# A helical minibinder against a restriction-modification specificity subunit

The binder covered a largely hydrophobic, mostly helical surface on specificity subunit S of a type I restriction-modification system from Bacilli. An aromatic patch near the target's N-terminus lay at one end, and a nonpolar helix face bordered by basic residues lay at the other.

Target sequence: MIKNKSYEIHKISDLDIIISDHVANGSFKALKENVTYYDENNYALFLRNIDFKNRLDGANRYIDKESYNYLKKSHLFGGEVVISNVADVGTIHRVPFINRPMVIGNNQIFIKSVHSFLTEYLYVYFKSYWGQNSIFSITSGSAQQKFNKTDFRALEIPIPSPNWILTNIRPFILAKDKIFNEPKFQE

Starting binder: MKKIKKFKIRPPKQWKLEFLLFFFSLQLDELEEELKKLNKSNKTKKEIMKIYLKELKKDRKKLKEKLKE

Modelled complex:
């Protein structure tokens, strides 16, 4: 008989996902007072848009353990979707799987589902022109463009069935992770 | 002001095929760029990438044919 819909429309806030960023940890003043940056290797990577773009092959930024422990709401573990939400709005990254502590840097949000296949789909979706159109529908500003998490959570997007994502998206994301993710930090 | 910013995606009937075509095209572009950057010392990786690239091109061609129908 007639098959179920090929996808359902979901509001982002109705999905079982975490959305967070650097500024979730505190005010500008509190962050300035509690986070110390280093140009030399230290406890954790502080991942900026440029660091994703150059795949950690440039001049990286680091933070000490005290700063890492302060930034509780912005820890990264690999596989998260990172979206620039200030200045370079709409740039999409996937956090690499590396064996060291990481936190997200300024001007970016990250999203992560407890279901990794959903996170993998969202990465591809937000890179697509459908996802990009969604992001720019909530983006404002002339000199410096930006969007906030509240408007992002209100976006409505198409979500295919879990089986479709597991069959058509995940195998290729995992293959790409193996081929592309040979960062200098893995050994 | 009555205009409410409401963005609701109404994907076309063949949206999943168009989405997959986008996805495979994105992967092909990134693989081809990475393959250009590899030197001779990465021969095994280059061979693996060439095989994967060939399979993606075949799959993308099938997706393009389905969209025309």
């Amino acid at each position: 008989m007639i098959k179920n819909k090929s996808y359902e429309i979901h509001k982002i806030s109705d999905l079982d996902i975490i959305i967070s960023d650097h500024v979730a940890n505190g005010s500008f003043k509190a962050l300035k007072e509690n986070v110390t940056y280093y140009d030399e290797n230290n406890y954790a990577l502080f991942l900026r848009n440029i660091d994703f773009k150059n795949r950690l092959d440039g001049a990286n930024r680091y933070i000490d353990k005290e700063s890492y422990n302060y930034l509780k709401k912005s820890h990264l573990f690999g596989g998260e979707v990172v979206i620039s939400n200030v200045a370079d709005v709409g740039t999409i990254h996937r956090v690499p799987f590396i064996n060291r502590p990481m936190v997200i840097g300024n001007n970016q949000i990250f999203i992560k589902s407890v279901h990794s296949f959903l996170t993998e789909y969202l990465y591809v979706y937000f890179k697509s022109y459908w996802g990009q159109n969604s992001i720019f529908s909530i983006t404002s500003g002339s000199a410096q463009q930006k969007f906030n998490k509240t408007d992002f959570r209100a976006l409505e997007i198409p979500i295919p069935s879990p089986n479709w994502i597991l069959t058509n998206i995940r195998p290729f994301i995992l293959a790409k992770d193996k081929i592309f993710n040979e960062p200098k930090f893995q050994e | 002001m009555k205009k409410i910013k409401k963005f609701k995606i109404r994907p076309p009937k063949q949206w999943k095929l168009e989405f997959l075509l986008f996805f495979f095209s994105l992967q092909l572009d990134e693989l081809e760029e990475e393959l250009k950057k590899l030197n001779k010392s990465n021969k095994t990786k280059k061979e693996i990438m060439k095989i994967y690239l060939k399979e993606l091109k075949k799959d993308r061609k099938k997706l393009k044919e389905k969209l025309k129908e």

The 69-residue binder had an N-terminal loop and two helices. Helix 1 ran from the target's Y7 and W130, past F172, to F180, while helix 2 lay against the target's F172 and I179. All structures and binding effects here are computed predictions, not experimental findings.

Each design was made from, and compared with, the reference, meaning the best design so far. Mutations are always in the binder, and the residues they touched are the target's.

## The binder's loop and the aromatic patch

The first design carried F7W+E30Q. The binder's F7 had rested on N133 and S137, and its E30 had formed a salt bridge with K176. The pair was predicted to impair binding severely, and the binder could no longer be placed with confidence. A bulkier ring in the loop or the loss of the charge pair could have been responsible.

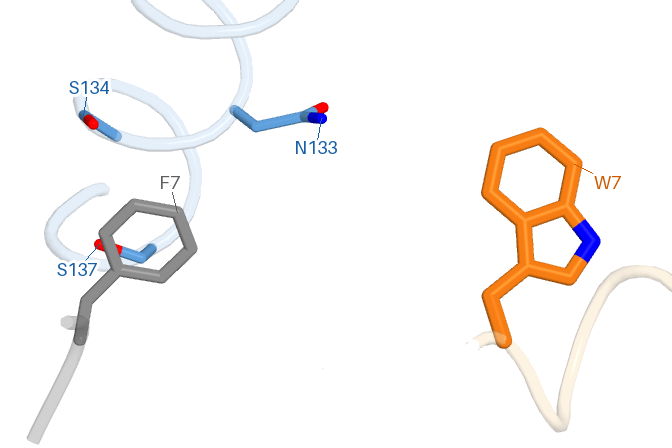
F7W laid onto the reference pose near N133, S134 and S137, with the old side chain gray, the new one orange and target residues blue. Only one of the repeated predictions is pictured each time, with dashes for its possible hydrogen bonds; some don't hold up in repeat predictions, and the text doesn't count them.

F7L+W15M changed the same loop residue along with W15, whose indole lay among the target's Y7, Y121, Y125, W130, P158 and P160. This design was predicted to bind far worse, with no reliable binding mode. I suspect the tryptophan, since a thin, flexible methionine offers little of the flat surface that aromatic and proline rings favor, but F7L may have contributed.

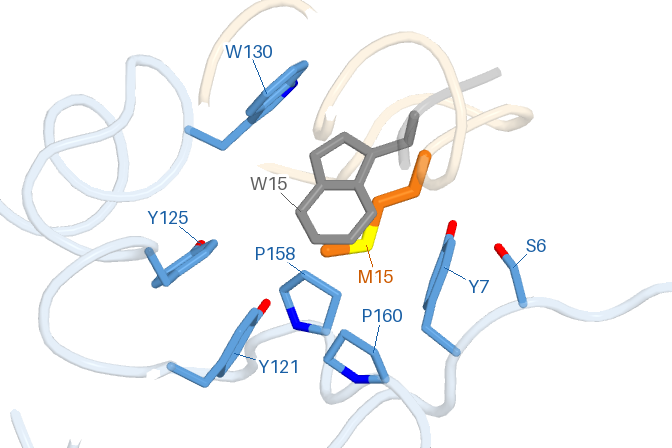
W15M among the target's Y7, Y121, Y125, W130, P158 and P160.

In F19Q+F22L, F19 had sat in a pocket lined by Y121, V124, Y125, S128, W130, W164 and I169, and F22 had covered V124, K127 and S128. The mutations were predicted to destabilize the complex greatly, leaving its geometry uncertain. Burying a polar amide in so greasy a pocket was probably costly, and the smaller residue at 22 may have added to the loss.

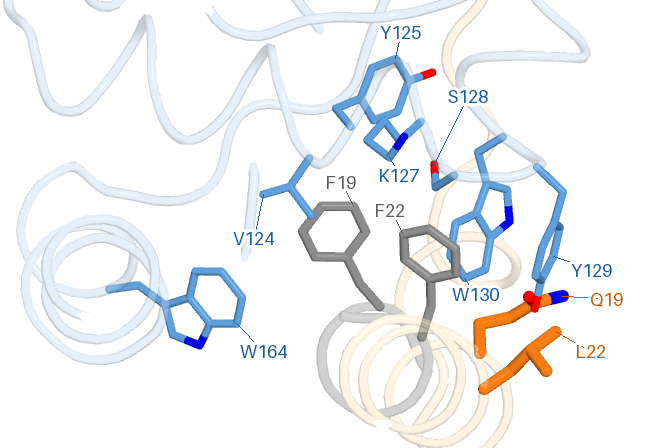
F19Q+F22L laid onto the reference pose, with the target's V124, Y125, K127, S128, W130 and W164.

P12E+K16L altered the start of helix 1, where P12 only grazed W130 and K16 touched W164 and hydrogen-bonded to the backbone of S6. It was predicted to boost binding greatly and became the reference. E12 lay against the target's K5 and Y7 and hydrogen-bonded to the S6 backbone, while L16 met S6, Y7, P160 and W164. The binder's F7 lost touch with N133, and its P11 with Y7 and P158. The helix seems to have settled differently against the target's N-terminal segment, though neither mutation can be credited alone.

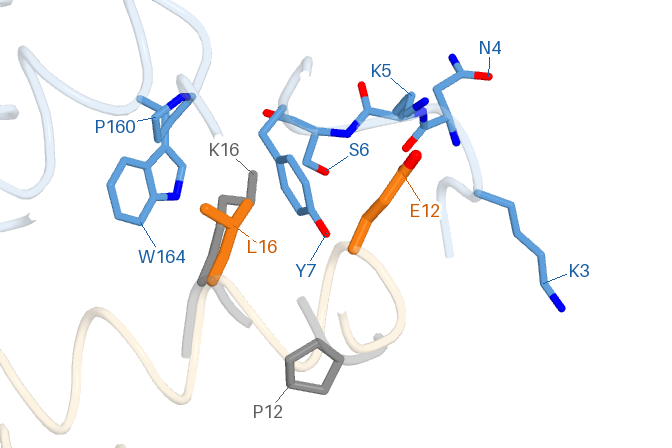
P12E+K16L beside the target's K5, S6, Y7, P160 and W164.

## The F172 face and its flanks

Next came E18Q+Y52P. E18 had leaned on W130, and Y52, in helix 2, had spanned F172, A175 and I179. The combination was predicted to be strongly deleterious. Q18 still reached W130, but P52 made no lasting contact. Proline was the likelier cause, since it removed a broad ring and cannot donate the backbone hydrogen bond a helix needs.

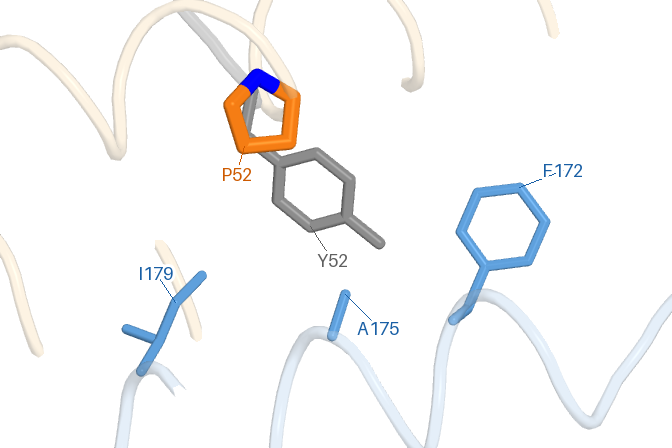
Y52P opposite the target's F172, A175 and I179.

F23E+F24G replaced adjacent rings: F23 had nestled among V124, I169, F172 and I173, and F24 had touched F172. Binding was predicted to be much worse, and no dependable arrangement of the complex emerged. A carboxylate is poorly suited to that nonpolar hollow, and glycine probably both removed packing and loosened the helix.

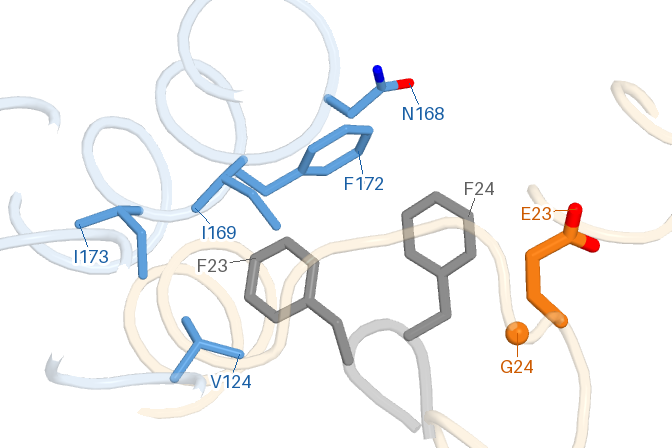
F23E+F24G laid onto the reference pose, with the target's V124, I169, F172 and I173.

K13F+L16Q paired K13, which had no steady partner, with the leucine lying against S6, Y7, P160 and W164. It was predicted to be neutral, and the reference stayed. F13 found no partner either. Q16 gave up P160 but kept the other contacts and hydrogen-bonded to S6, and the binder's F22 picked up Y129. Position 16 apparently tolerated an uncharged polar residue, so the earlier gain may not have depended on leucine's hydrophobicity.

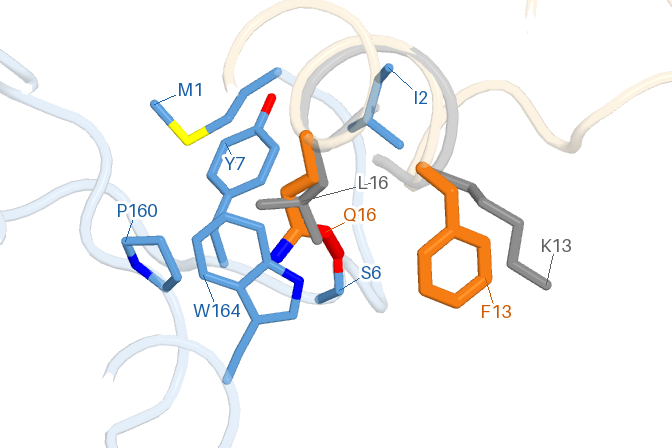
K13F+L16Q near the target's M1, I2, S6, Y7, P160 and W164.

In F22K+L31Q, the ring covering V124, K127 and S128 was exchanged along with L31, which had rested on I179 and F180. This was predicted to diminish binding sharply, and the binder's position became uncertain. Both sites lost a hydrophobic side chain, and a lysine at 22 might also have been repelled by the target's K127.

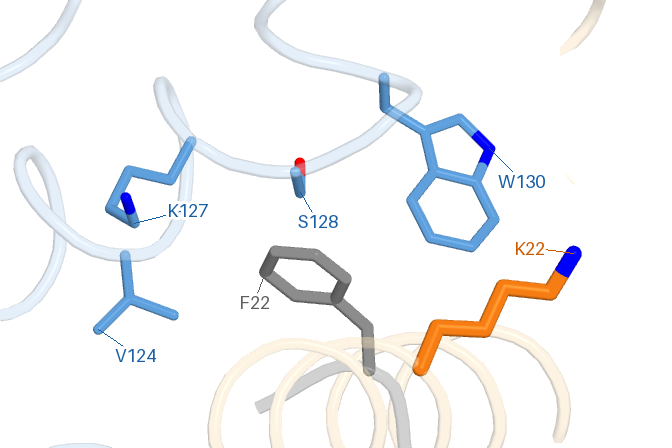
F22K beside the target's V124, K127, S128 and W130.

K37R+Y52F changed a lysine with no regular contact and the tyrosine over F172, A175 and I179. Binding was predicted to be essentially unchanged, and neither mutation was kept. F52 held the same contacts, suggesting that the ring mattered more than the hydroxyl. R37 formed salt bridges with D57 and E182 but also came close to the like-charged R55, which may have offset them.

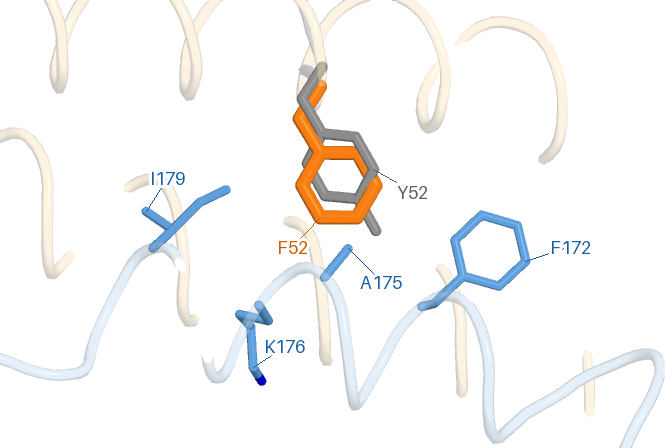
Y52F against the target's F172, A175, K176 and I179.

## The rim and the W164 contact

F7L+K13L involved two binder residues that made no steady contact in the reference. The design was predicted to bind worse. L7 remained free and L13 only brushed S6, while the binder's E30 gained a hydrogen bond to Y123. These contacts do not explain the decline.

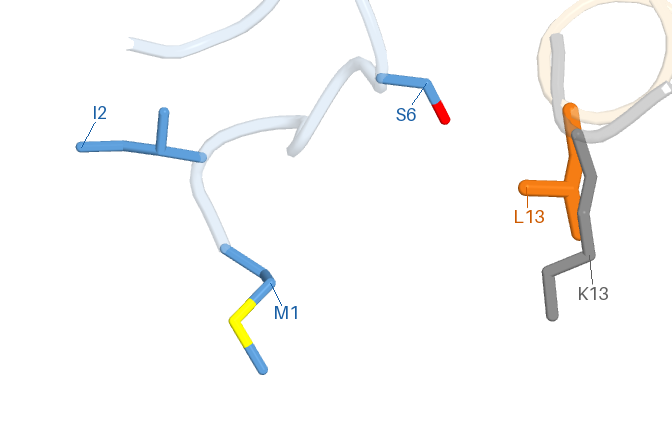
K13L near the target's M1, I2 and S6.

With L20E+K45H, the changes fell on a leucine touching W164 and N168 and a lysine that lay along I179 and hydrogen-bonded to its backbone. They were predicted to impair binding. E20 retained only W164, H45 lost steady contact, and the binder's L16, F22 and F23 each shed some packing. A charge beside the indole may have been unfavorable, and histidine was probably too short to replace the lysine.

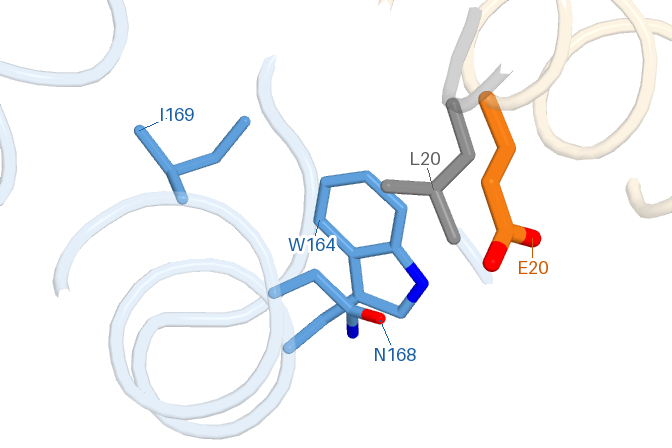
L20E with the target's W164, N168 and I169.

F7Y+L20I was more conservative, adding a hydroxyl to the unengaged F7 and moving the branch point of the leucine at W164 and N168. The pair was predicted to be deleterious. The binder's Y7 found no steady partner, and I20 kept both of leucine's. Isoleucine's beta branch suits helices less well, which might matter, but the contacts gave no clear reason.

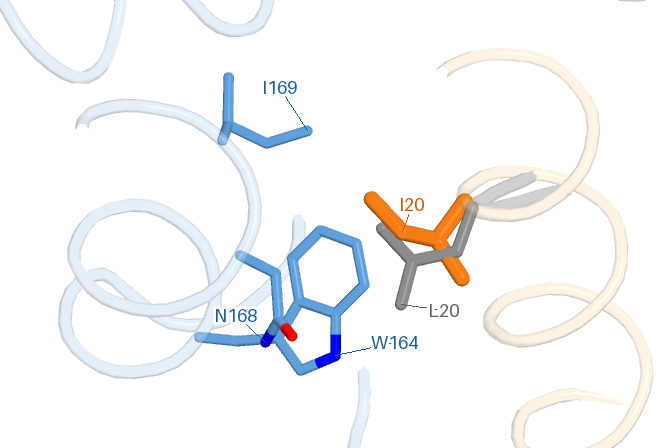
L20I with the target's W164, N168 and I169.

## The central pocket and helix 2

F19L+D59K combined the pocket phenylalanine, then touching Y121, V124, Y125, S128, W130 and W164, with an aspartate that had no steady partner. It was predicted to improve binding and became the new reference. L19 touched only V124 and W130, K59 reached F172, and the binder's Q27 gained a hydrogen bond to the F172 backbone. Unlike glutamine, leucine kept the pocket nonpolar, and its smaller size may have let the helix reseat. The gain could equally have come from lysine extending helix 2's coverage of F172.

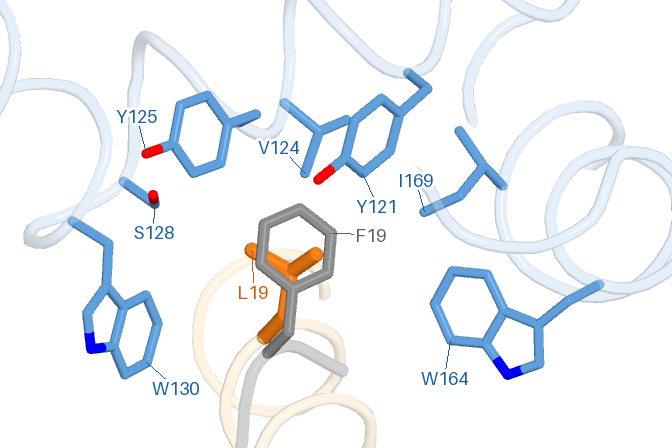
F19L among the target's Y121, V124, Y125, S128, W130 and W164.

In K45R+I48Q, K45 had held I179 by packing and a backbone hydrogen bond, whereas I48 had no consistent target contact. The design was predicted to destabilize the complex. R45 kept the hydrogen bond but lay against F185 instead, and Q48 merely skimmed I179. Arginine may have fitted I179 less well, or the isoleucine may have been supporting the binder's own fold.

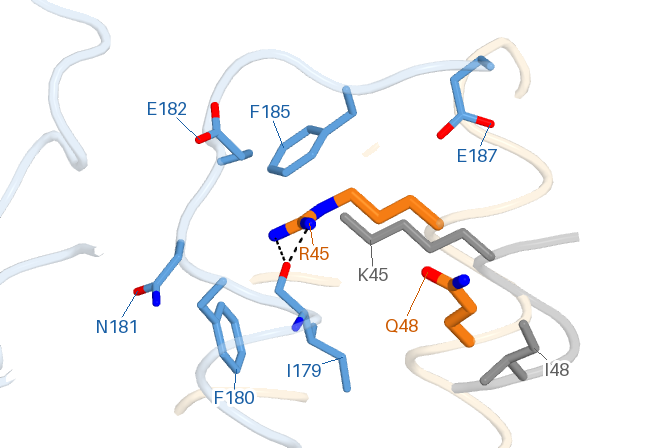
K45R+I48Q near the target's I179, F180, E182 and F185.

P11K+I48Q repeated the change at 48 alongside a proline that by now had no steady contact either. Weaker binding was predicted. Neither new side chain engaged the target, and the binder's E30 lost F180. The recurrence of I48Q casts suspicion on it, although removing a proline from the start of helix 1 could also have had a structural cost.

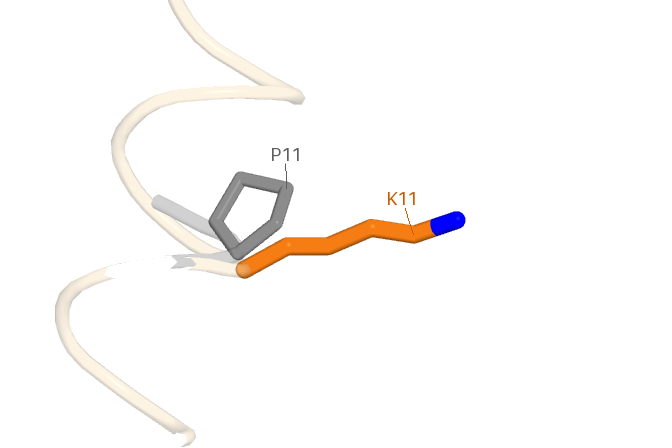
P11K, with no target residue close enough to be drawn.

K37H+Y52F revisited the free lysine and the tyrosine spanning F172, A175 and I179. It was predicted to be neutral and was not carried forward. H37 touched R55, and F52 kept the tyrosine's contacts and added K176, while small gains and losses appeared along helix 1. Again the hydroxyl at 52 looked dispensable.

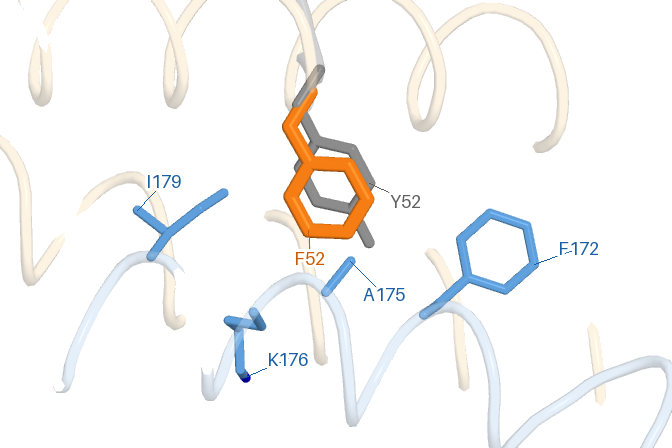
Y52F with the target's F172, A175, K176 and I179.

L20R+E30G replaced the leucine at W164 and N168 and the glutamate that paired with K176 and touched F180. A large loss of binding was predicted, with no trustworthy placement of the binder. Glycine removed the salt bridge and probably weakened the helix, while arginine put a charge on a hydrophobic contact. Their shares could not be separated.

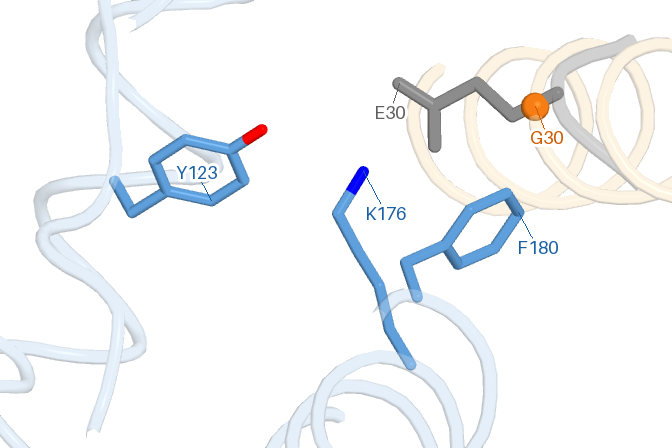
E30G laid onto the reference pose, with the target's Y123, K176 and F180.

## What this target wants

The best design carried P12E+K16L+F19L+D59K. It was predicted to bind far better than the start, with a confidently modelled interface.

Final binder: MKKIKKFKIRPEKQWLLELLLFFFSLQLDELEEELKKLNKSNKTKKEIMKIYLKELKKKRKKLKEKLKE

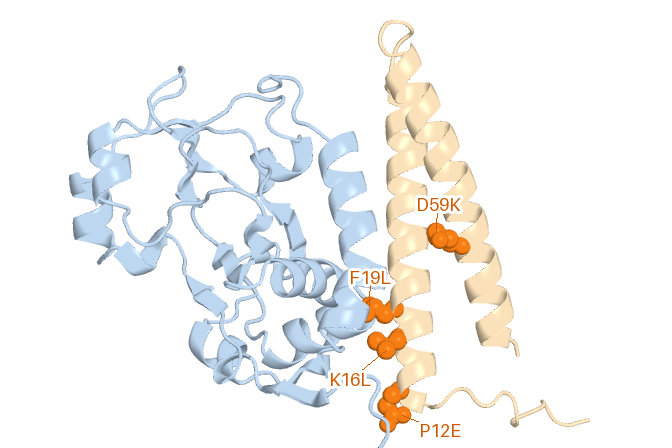
The final complex, with the target pale blue, the binder pale orange and the side chains that differ from the start as orange spheres.

Because mutations came in pairs, the preferences at single positions are inferences. The predictions favor a continuous hydrophobic stripe on helix 1: W15 in the aromatic patch, leucine at 19 against V124 and W130, L20 on W164, F22 beside K127, F23 and F24 at F172, and L31 on I179 and F180. On helix 2, they favor tyrosine or phenylalanine at 52, with M49 and L56 covering the same target helix.

Around that stripe, they favor glutamate at 12 with leucine or glutamine at 16 near the target's N-terminus, and E30 paired with K176. Lysine at 45 suits I179 and its backbone, and lysine at 59 reaches F172. The binder's Q27 hydrogen bond to F172 and E34 salt bridge with R55 were also present but were never mutated, and added contacts from position 37 brought no predicted gain.

The predictions argue against polar or charged residues within the stripe, proline or glycine in the middle of a helix, and giving up the charge at 30. They also advise care with F7 and I48, since every design that changed either was predicted to bind worse, even when the residue had no steady contact with the target.